An arginine on one strand of the target sits between the two chains of an antibody Fv, touched by both. The target is a DUF4911 domain-containing protein from Thermodesulfobacteriota. All structures and binding outcomes here are predicted, not measured.

Target sequence: MNKAMTGSITSKKQCSVLRIEIAPERIHFLKFILEGYDGLAILSTVDSRQGIVEIRYPLEIERDLKKILHNIEPQINKNIT

Starting Fv: VH: QVQLVESGPGRVKPSQTLSLTCTVSGDSVSNIYKLWNWIRQPAGKELEWIGRINSRGRTTYNPSLKSRVTISVDRSKNEFSLTLNSVTAADTAVYFCGRLDPPLGFDYWGQGTLVTVSS VL: AIQMTQSPSTLSASVGDRVTITCRASQDISNYLAWYQQKPGKAPKLLIYDASNLESGVPTRFSGSGSGTEFTLTISSLQPDDFASYYCQQLKSLFTFGRGTKVEIK

Numbering runs sequentially along each chain, not by an antibody scheme. The arginine, target R19, forms a salt bridge with light-chain D50 and lies against light-chain Y32 and heavy-chain P102 and P103. Nearby, target E21 pairs with heavy-chain R52 and R58, while target E73, on a helix, pairs with heavy-chain R56. Each mutant is made from the best design so far, the incumbent, and compared with it.

What does heavy-chain L35R + N54Q do to the starting design?

Prediction: The mutant is predicted to bind more weakly. Heavy-chain L35 rests on target E21, and heavy-chain N54 hydrogen-bonds to target N77. The mutant has no reliable pose, but a third arginine near E21 may crowd the existing pair, and the longer glutamine may misplace the amide. The starting design remains the incumbent.

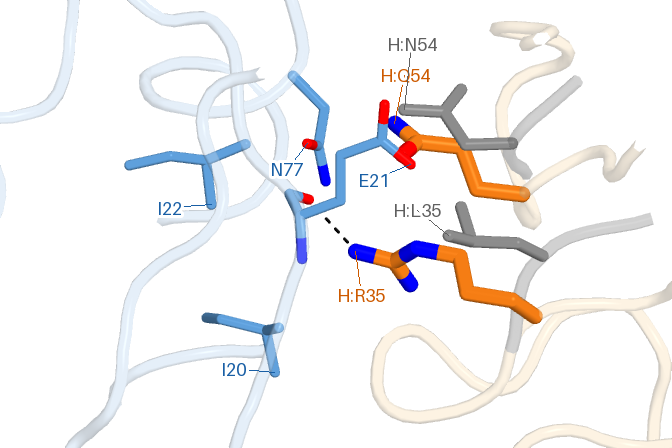
Heavy-chain L35R + N54Q near target E21 and N77, with old side chains gray, new ones orange and target residues blue. The close-ups each come from a single predicted structure, whose polar contacts are dashed; the discussion ignores those that don't recur across predictions.

How does light-chain N31K + K92R fare?

Prediction: It comes out ahead in the prediction and becomes the incumbent. Light-chain R92 keeps the lysine's hydrogen bond to the backbone of target V46. Light-chain K31, replacing an asparagine with no steady contact, puts a positive charge near target R19, which would normally be unfavorable. Elsewhere, new hydrogen bonds join heavy-chain Y33 to target H70 and the heavy-chain P103 backbone to target R19. The interface may settle better overall, but neither swap can be credited alone.

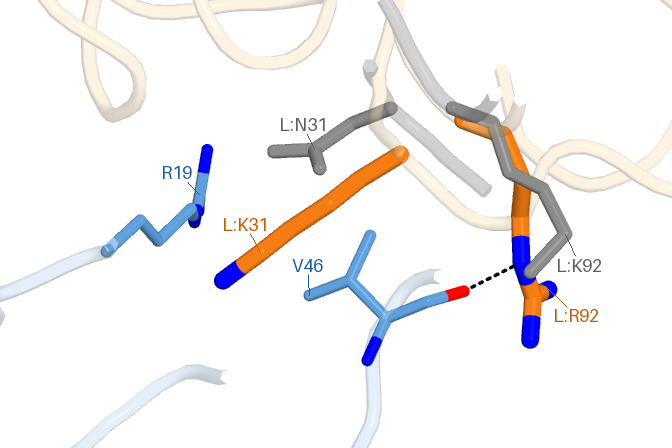
Light-chain N31K + K92R with target R19 and V46.

What follows from light-chain Y49Q + D50W?

Prediction: Predicted binding is reduced. Light-chain Y49, in the framework, has no steady target contact, whereas light-chain D50 pairs with target R19. No dependable pose emerges, but trading that salt bridge for a bulky, neutral ring is a plausible cost.

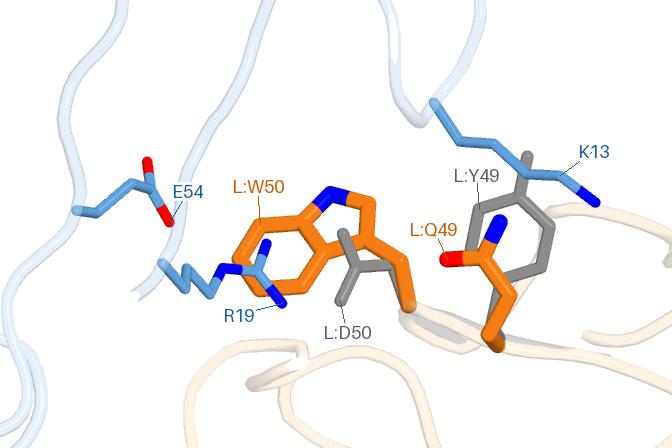
Light-chain Y49Q + D50W laid onto the earlier design's pose, with target K13, R19 and E54.

Where does heavy-chain Y33E + light-chain D50Q stand against the incumbent?

Prediction: It comes out far behind in the prediction. Heavy-chain Y33 spans target L18 and I20 on the strand and reaches target K66 and H70. Glutamate would put a charge against the two hydrophobic side chains, while light-chain Q50 cannot balance the charge of target R19. Either could hurt, though the mutant cannot be placed with confidence.

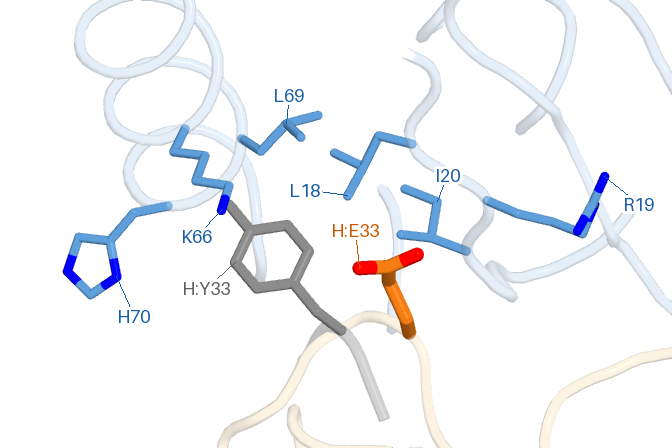
Heavy-chain Y33E with target L18, I20, K66 and H70.

What is the effect of heavy-chain R52H + P102D?

Prediction: The pair is predicted to impair binding. In the incumbent, heavy-chain R52 forms a salt bridge with target E21, and heavy-chain P102 meets target R19 through packing and a backbone hydrogen bond. Histidine is shorter and mostly neutral, so it probably gives up the bridge. Without a trustworthy pose, the aspartate's part is unknown.

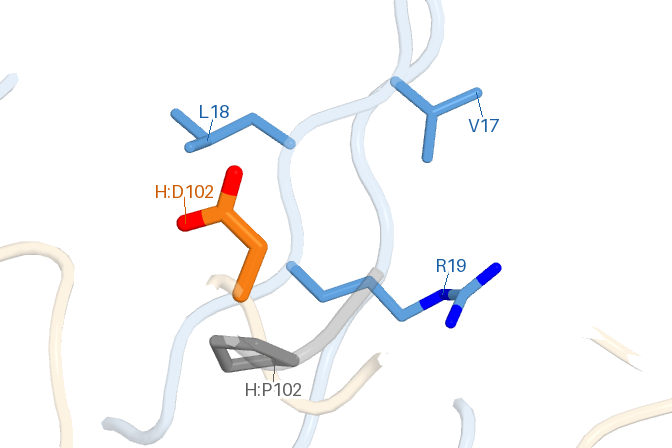
Heavy-chain P102D beside target V17, L18 and R19.

How does heavy-chain R56L + R58K compare?

Prediction: This mutant is predicted to bind far more weakly. Heavy-chain R56 pairs with target E73 and lies along P74 and N77; heavy-chain R58 pairs with target E21 and leans on P24. The new arrangement is uncertain. Leucine removes one charge, and lysine, though still positive, may not reproduce the hydrogen bonding and packing of arginine's broad, flat tip.

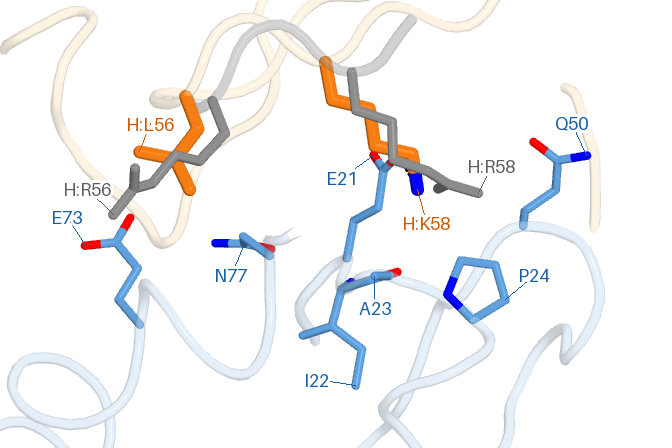
Heavy-chain R56L + R58K with target E21, P24, E73 and N77.

What happens with heavy-chain Y33F + light-chain Y32L + Y49L?

Prediction: Predicted binding is greatly reduced, and no convincing complex forms in the model. Heavy-chain F33 keeps a ring but lacks the hydroxyl for bonding to target H70. Light-chain L32 gives up both the ring that covers target R19 and V46 and the hydroxyl available to target E54. That looks like the larger chemical loss, although the swaps, including the framework change, cannot be separated.

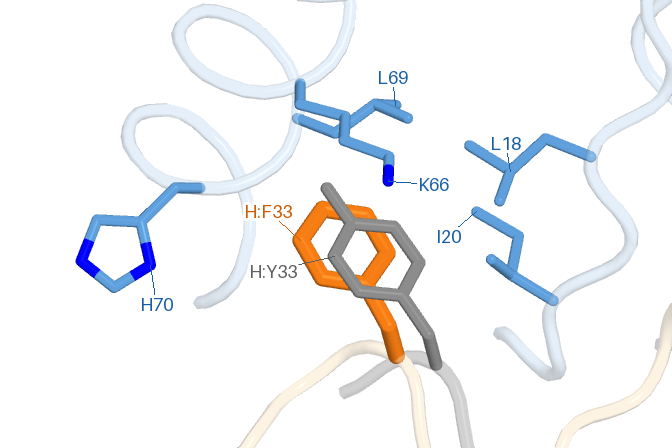
Heavy-chain Y33F among target L18, I20, K66, L69 and H70.

Does heavy-chain R52H + light-chain Y32W help or hurt?

Prediction: It falls far behind in the prediction. Histidine again probably forfeits the salt bridge to target E21. Tryptophan stays aromatic, but may fit poorly where tyrosine lies on target R19 and V46 and bonds to E54. Both readings rest on the incumbent's contacts, since the mutant's pose is unresolved.

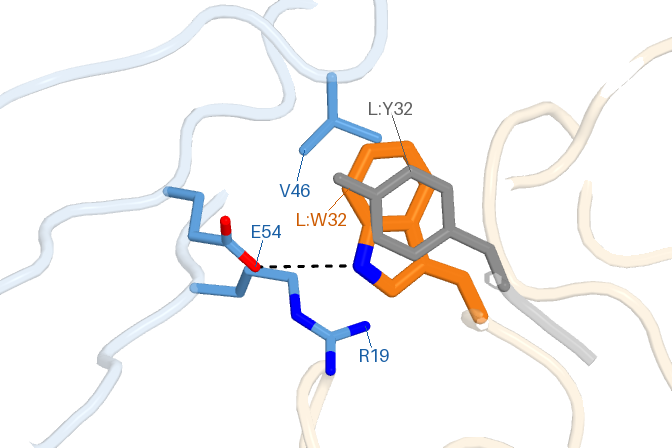
Light-chain Y32W with target R19, V46 and E54.

What comes of heavy-chain L35S + light-chain R92K?

Prediction: The swaps are predicted to impair binding severely, leaving no reliable pose. Lysine at light-chain 92 already bonds to the target V46 backbone in the starting design, so suspicion leans toward serine, which may be too small to replace leucine against target E21. Undoing the earlier swap could also contribute.

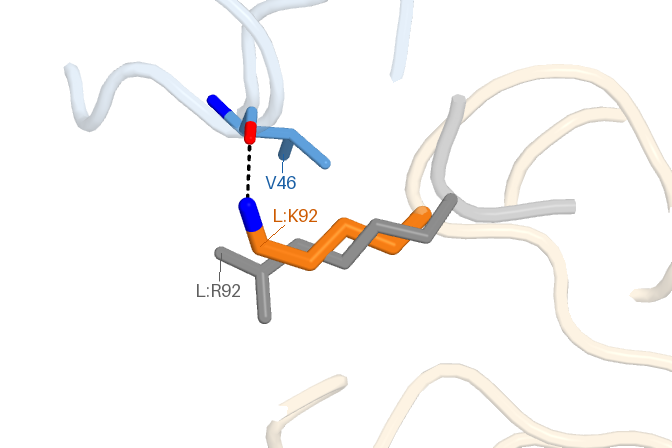
Light-chain R92K beside target V46.

How does heavy-chain Y33E + light-chain L94M perform?

Prediction: It is predicted to bind much more weakly. Light-chain L94 touches target Q50, a contact that flexible methionine might or might not keep; the model is too uncertain to say. Both mutants carrying heavy-chain Y33E lose heavily, suggesting that a carboxylate is a poor substitute for a ring over target L18 and I20.

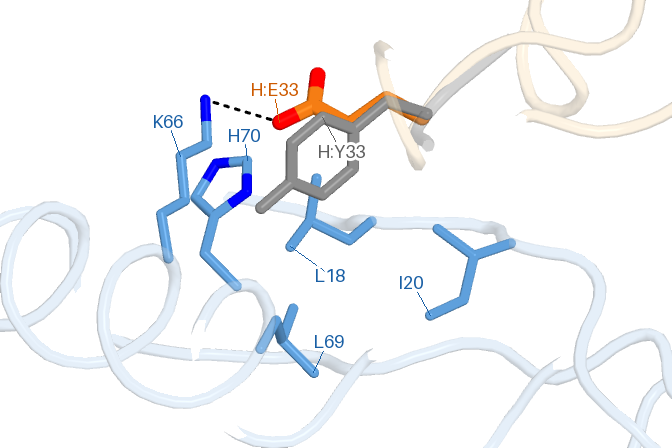
Heavy-chain Y33E near target L18, I20, K66, L69 and H70.

What about heavy-chain Y33D + light-chain R92M + L94I?

Prediction: Predicted binding is sharply reduced. With no credible pose, the causes are inferred. Aspartate brings a short, charged side chain to target L18 and I20. Methionine's side chain cannot donate a hydrogen bond to the target V46 backbone, and isoleucine changes the shape presented to target Q50.

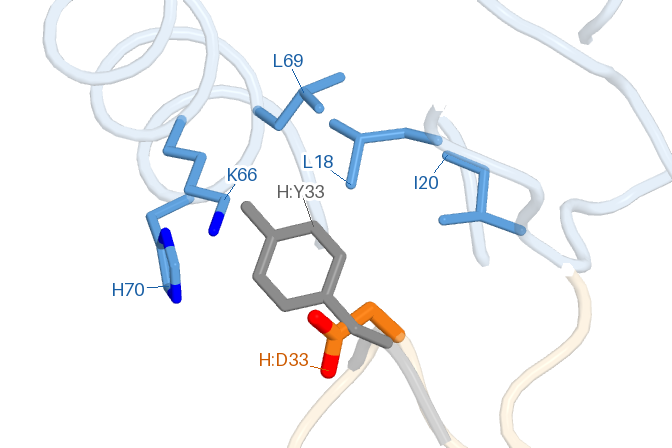
Heavy-chain Y33D laid onto the earlier design's pose, with target L18, I20, K66 and H70.

What does heavy-chain I32L + P102D + P103L do?

Prediction: The mutant is predicted to bind more tightly, and all three swaps enter the incumbent. Heavy-chain L103 keeps the backbone hydrogen bond and packing with target R19 and extends to target I20 and I52. Heavy-chain D102 only grazes target L18 and R19, while heavy-chain L32 stays on target L69 and E73. Heavy-chain positions 32 and 33 lose touch with target H70, but heavy-chain S55 gains a hydrogen bond to target N77.

Added hydrophobic contact, or a loop freed of two rigid prolines, may explain the gain. Heavy-chain P102D also appears in the earlier loss with R52H, so a losing combination need not condemn each member.

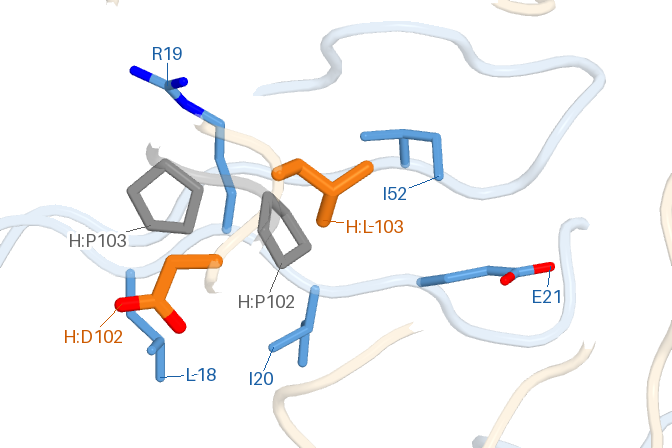
Heavy-chain P102D + P103L with target R19, I20 and I52, the old binder laid onto the new pose.

Where does heavy-chain N54S + R56L land?

Prediction: It comes out far behind in the prediction. Heavy-chain S54 scarcely reaches target N77, where asparagine makes a hydrogen bond. Heavy-chain L56 still lies on target E73 and N77, but without the salt bridge. The bond from heavy-chain S55 to target N77 and the packing of heavy-chain L35 on target E21 also vanish. A new hydrogen bond from heavy-chain T60 to target E21 apparently cannot compensate. This polar patch seems to need matched charges and hydrogen bonds as well as contact.

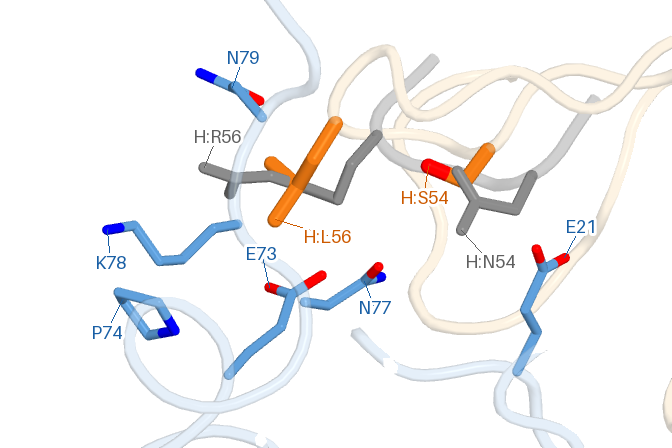
Heavy-chain N54S + R56L with target E21, E73, N77 and K78.

What results from heavy-chain Y33L + light-chain Y49F?

Prediction: Predicted binding is reduced. Heavy-chain L33 keeps contact with target K66 but loses target L18 and I20, while light-chain F49 picks up target K12. Hydrophobicity alone appears insufficient at heavy-chain 33, where a ring's reach may be needed to span strand and helix.

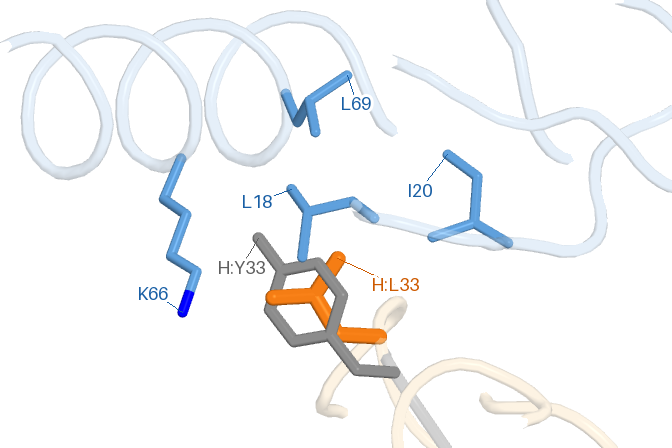
Heavy-chain Y33L with target L18, I20, K66 and L69.

How does heavy-chain Y33F + light-chain S93G turn out?

Prediction: Predicted binding is essentially unchanged, and the incumbent stays. Phenylalanine holds target L18, I20 and K66 and adds L69. Glycine loses the serine's hydrogen bond to target D47, while light-chain K31 gains a salt bridge with target E54. The ring at heavy-chain 33 seems to matter more than its hydroxyl, though the two swaps could be offsetting each other.

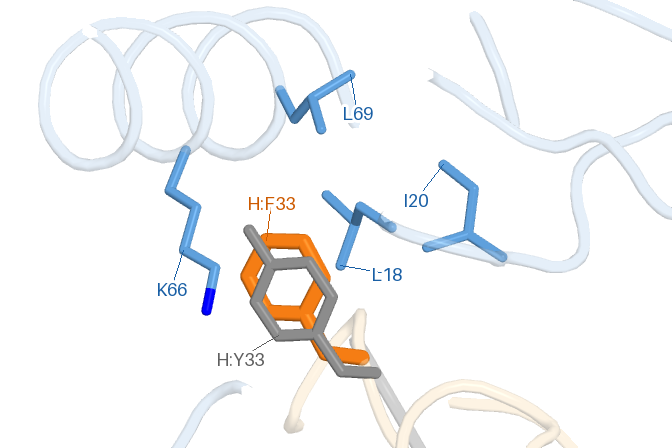
Heavy-chain Y33F beside target L18, I20, K66 and L69.

What is the effect of heavy-chain T59P + light-chain S93G?

Prediction: The pair is predicted to improve binding and is carried forward. Neither residue at heavy-chain 59 makes steady target contact, and light-chain G93 trades the bond to target D47 for glancing contact with D47, Q50 and I52. Elsewhere, heavy-chain Y33 settles against target H70, and light-chain Y32 against target E54. The local contacts do not explain the gain; altered loop shape is one possibility.

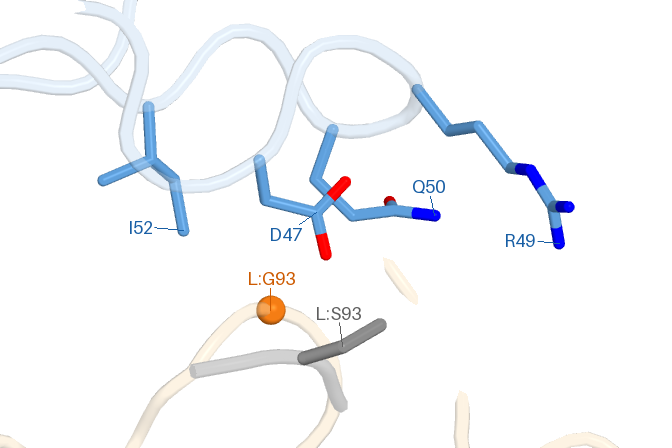
Light-chain S93G with target D47, R49, Q50 and I52.

How does heavy-chain G105S + F106L fare?

Prediction: It comes out ahead in the prediction and becomes the incumbent. Neither position steadily touches the target before or after, yet their loop, CDR-H3, changes its contacts. Heavy-chain D102 now rests on target L18 and forms a backbone-to-backbone hydrogen bond with target R19, while heavy-chain L103 gives up its packing on target R19, I20 and I52. Heavy-chain R52 also gains a hydrogen bond to target Q50. The effect is probably indirect, through how the loop sits against the strand.

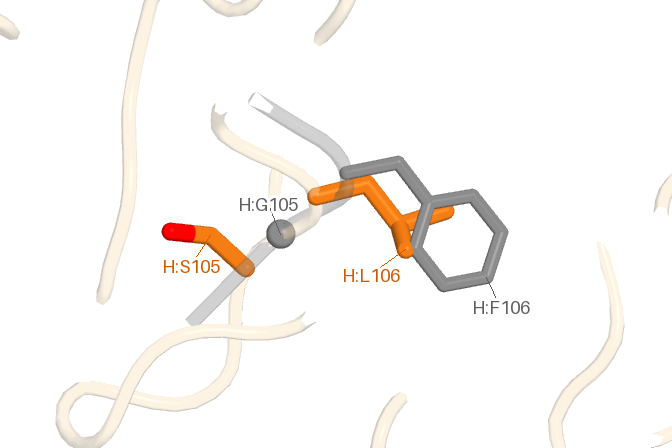
Heavy-chain G105S + F106L, with no target residue close enough to be drawn.

This incumbent is the best design overall and is predicted to bind far more tightly than the start, with a confidently modelled interface. It carries heavy-chain I32L + T59P + P102D + P103L + G105S + F106L and light-chain N31K + K92R + S93G.

Final Fv: VH: QVQLVESGPGRVKPSQTLSLTCTVSGDSVSNLYKLWNWIRQPAGKELEWIGRINSRGRPTYNPSLKSRVTISVDRSKNEFSLTLNSVTAADTAVYFCGRLDDLLSLDYWGQGTLVTVSS VL: AIQMTQSPSTLSASVGDRVTITCRASQDISKYLAWYQQKPGKAPKLLIYDASNLESGVPTRFSGSGSGTEFTLTISSLQPDDFASYYCQQLRGLFTFGRGTKVEIK

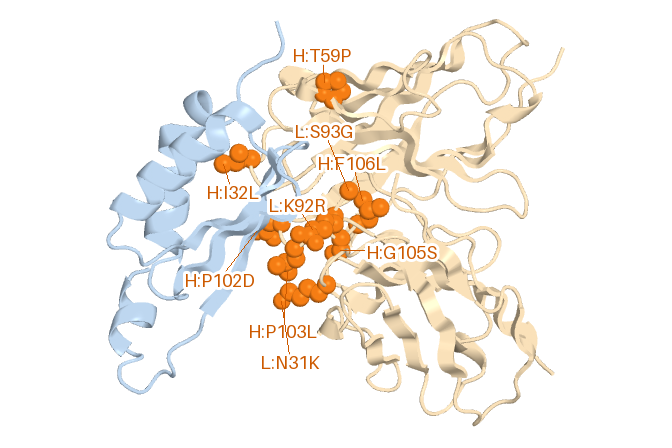
The whole final complex, with the target pale blue, the binder pale orange and side chains that differ from the start as orange spheres.

What does this target want from a binder? Every mutant combines swaps, so preferences at single positions are inferences. Around target R19, the predictions favor an acid at light-chain 50, tyrosine at light-chain 32, and backbone hydrogen bonds from heavy-chain 102 and 103, with heavy-chain L104 covering target R19, V46 and I52. For target E21 and E73, they favor arginines at heavy-chain 52, 56 and 58, supported by leucine at heavy-chain 35 and by asparagine at heavy-chain 54, which reaches target N77. They also favor an aromatic ring at heavy-chain 33 across target L18, I20 and K66, and a donor such as arginine at light-chain 92 for the target V46 backbone.

The predictions disfavor combinations that put an acid or leucine at heavy-chain 33, remove the charged partners of target R19, E21 or E73, or replace heavy-chain L35 or light-chain Y32. The predicted gains come from keeping those anchors while varying the loop residues around them, including some with no steady target contact.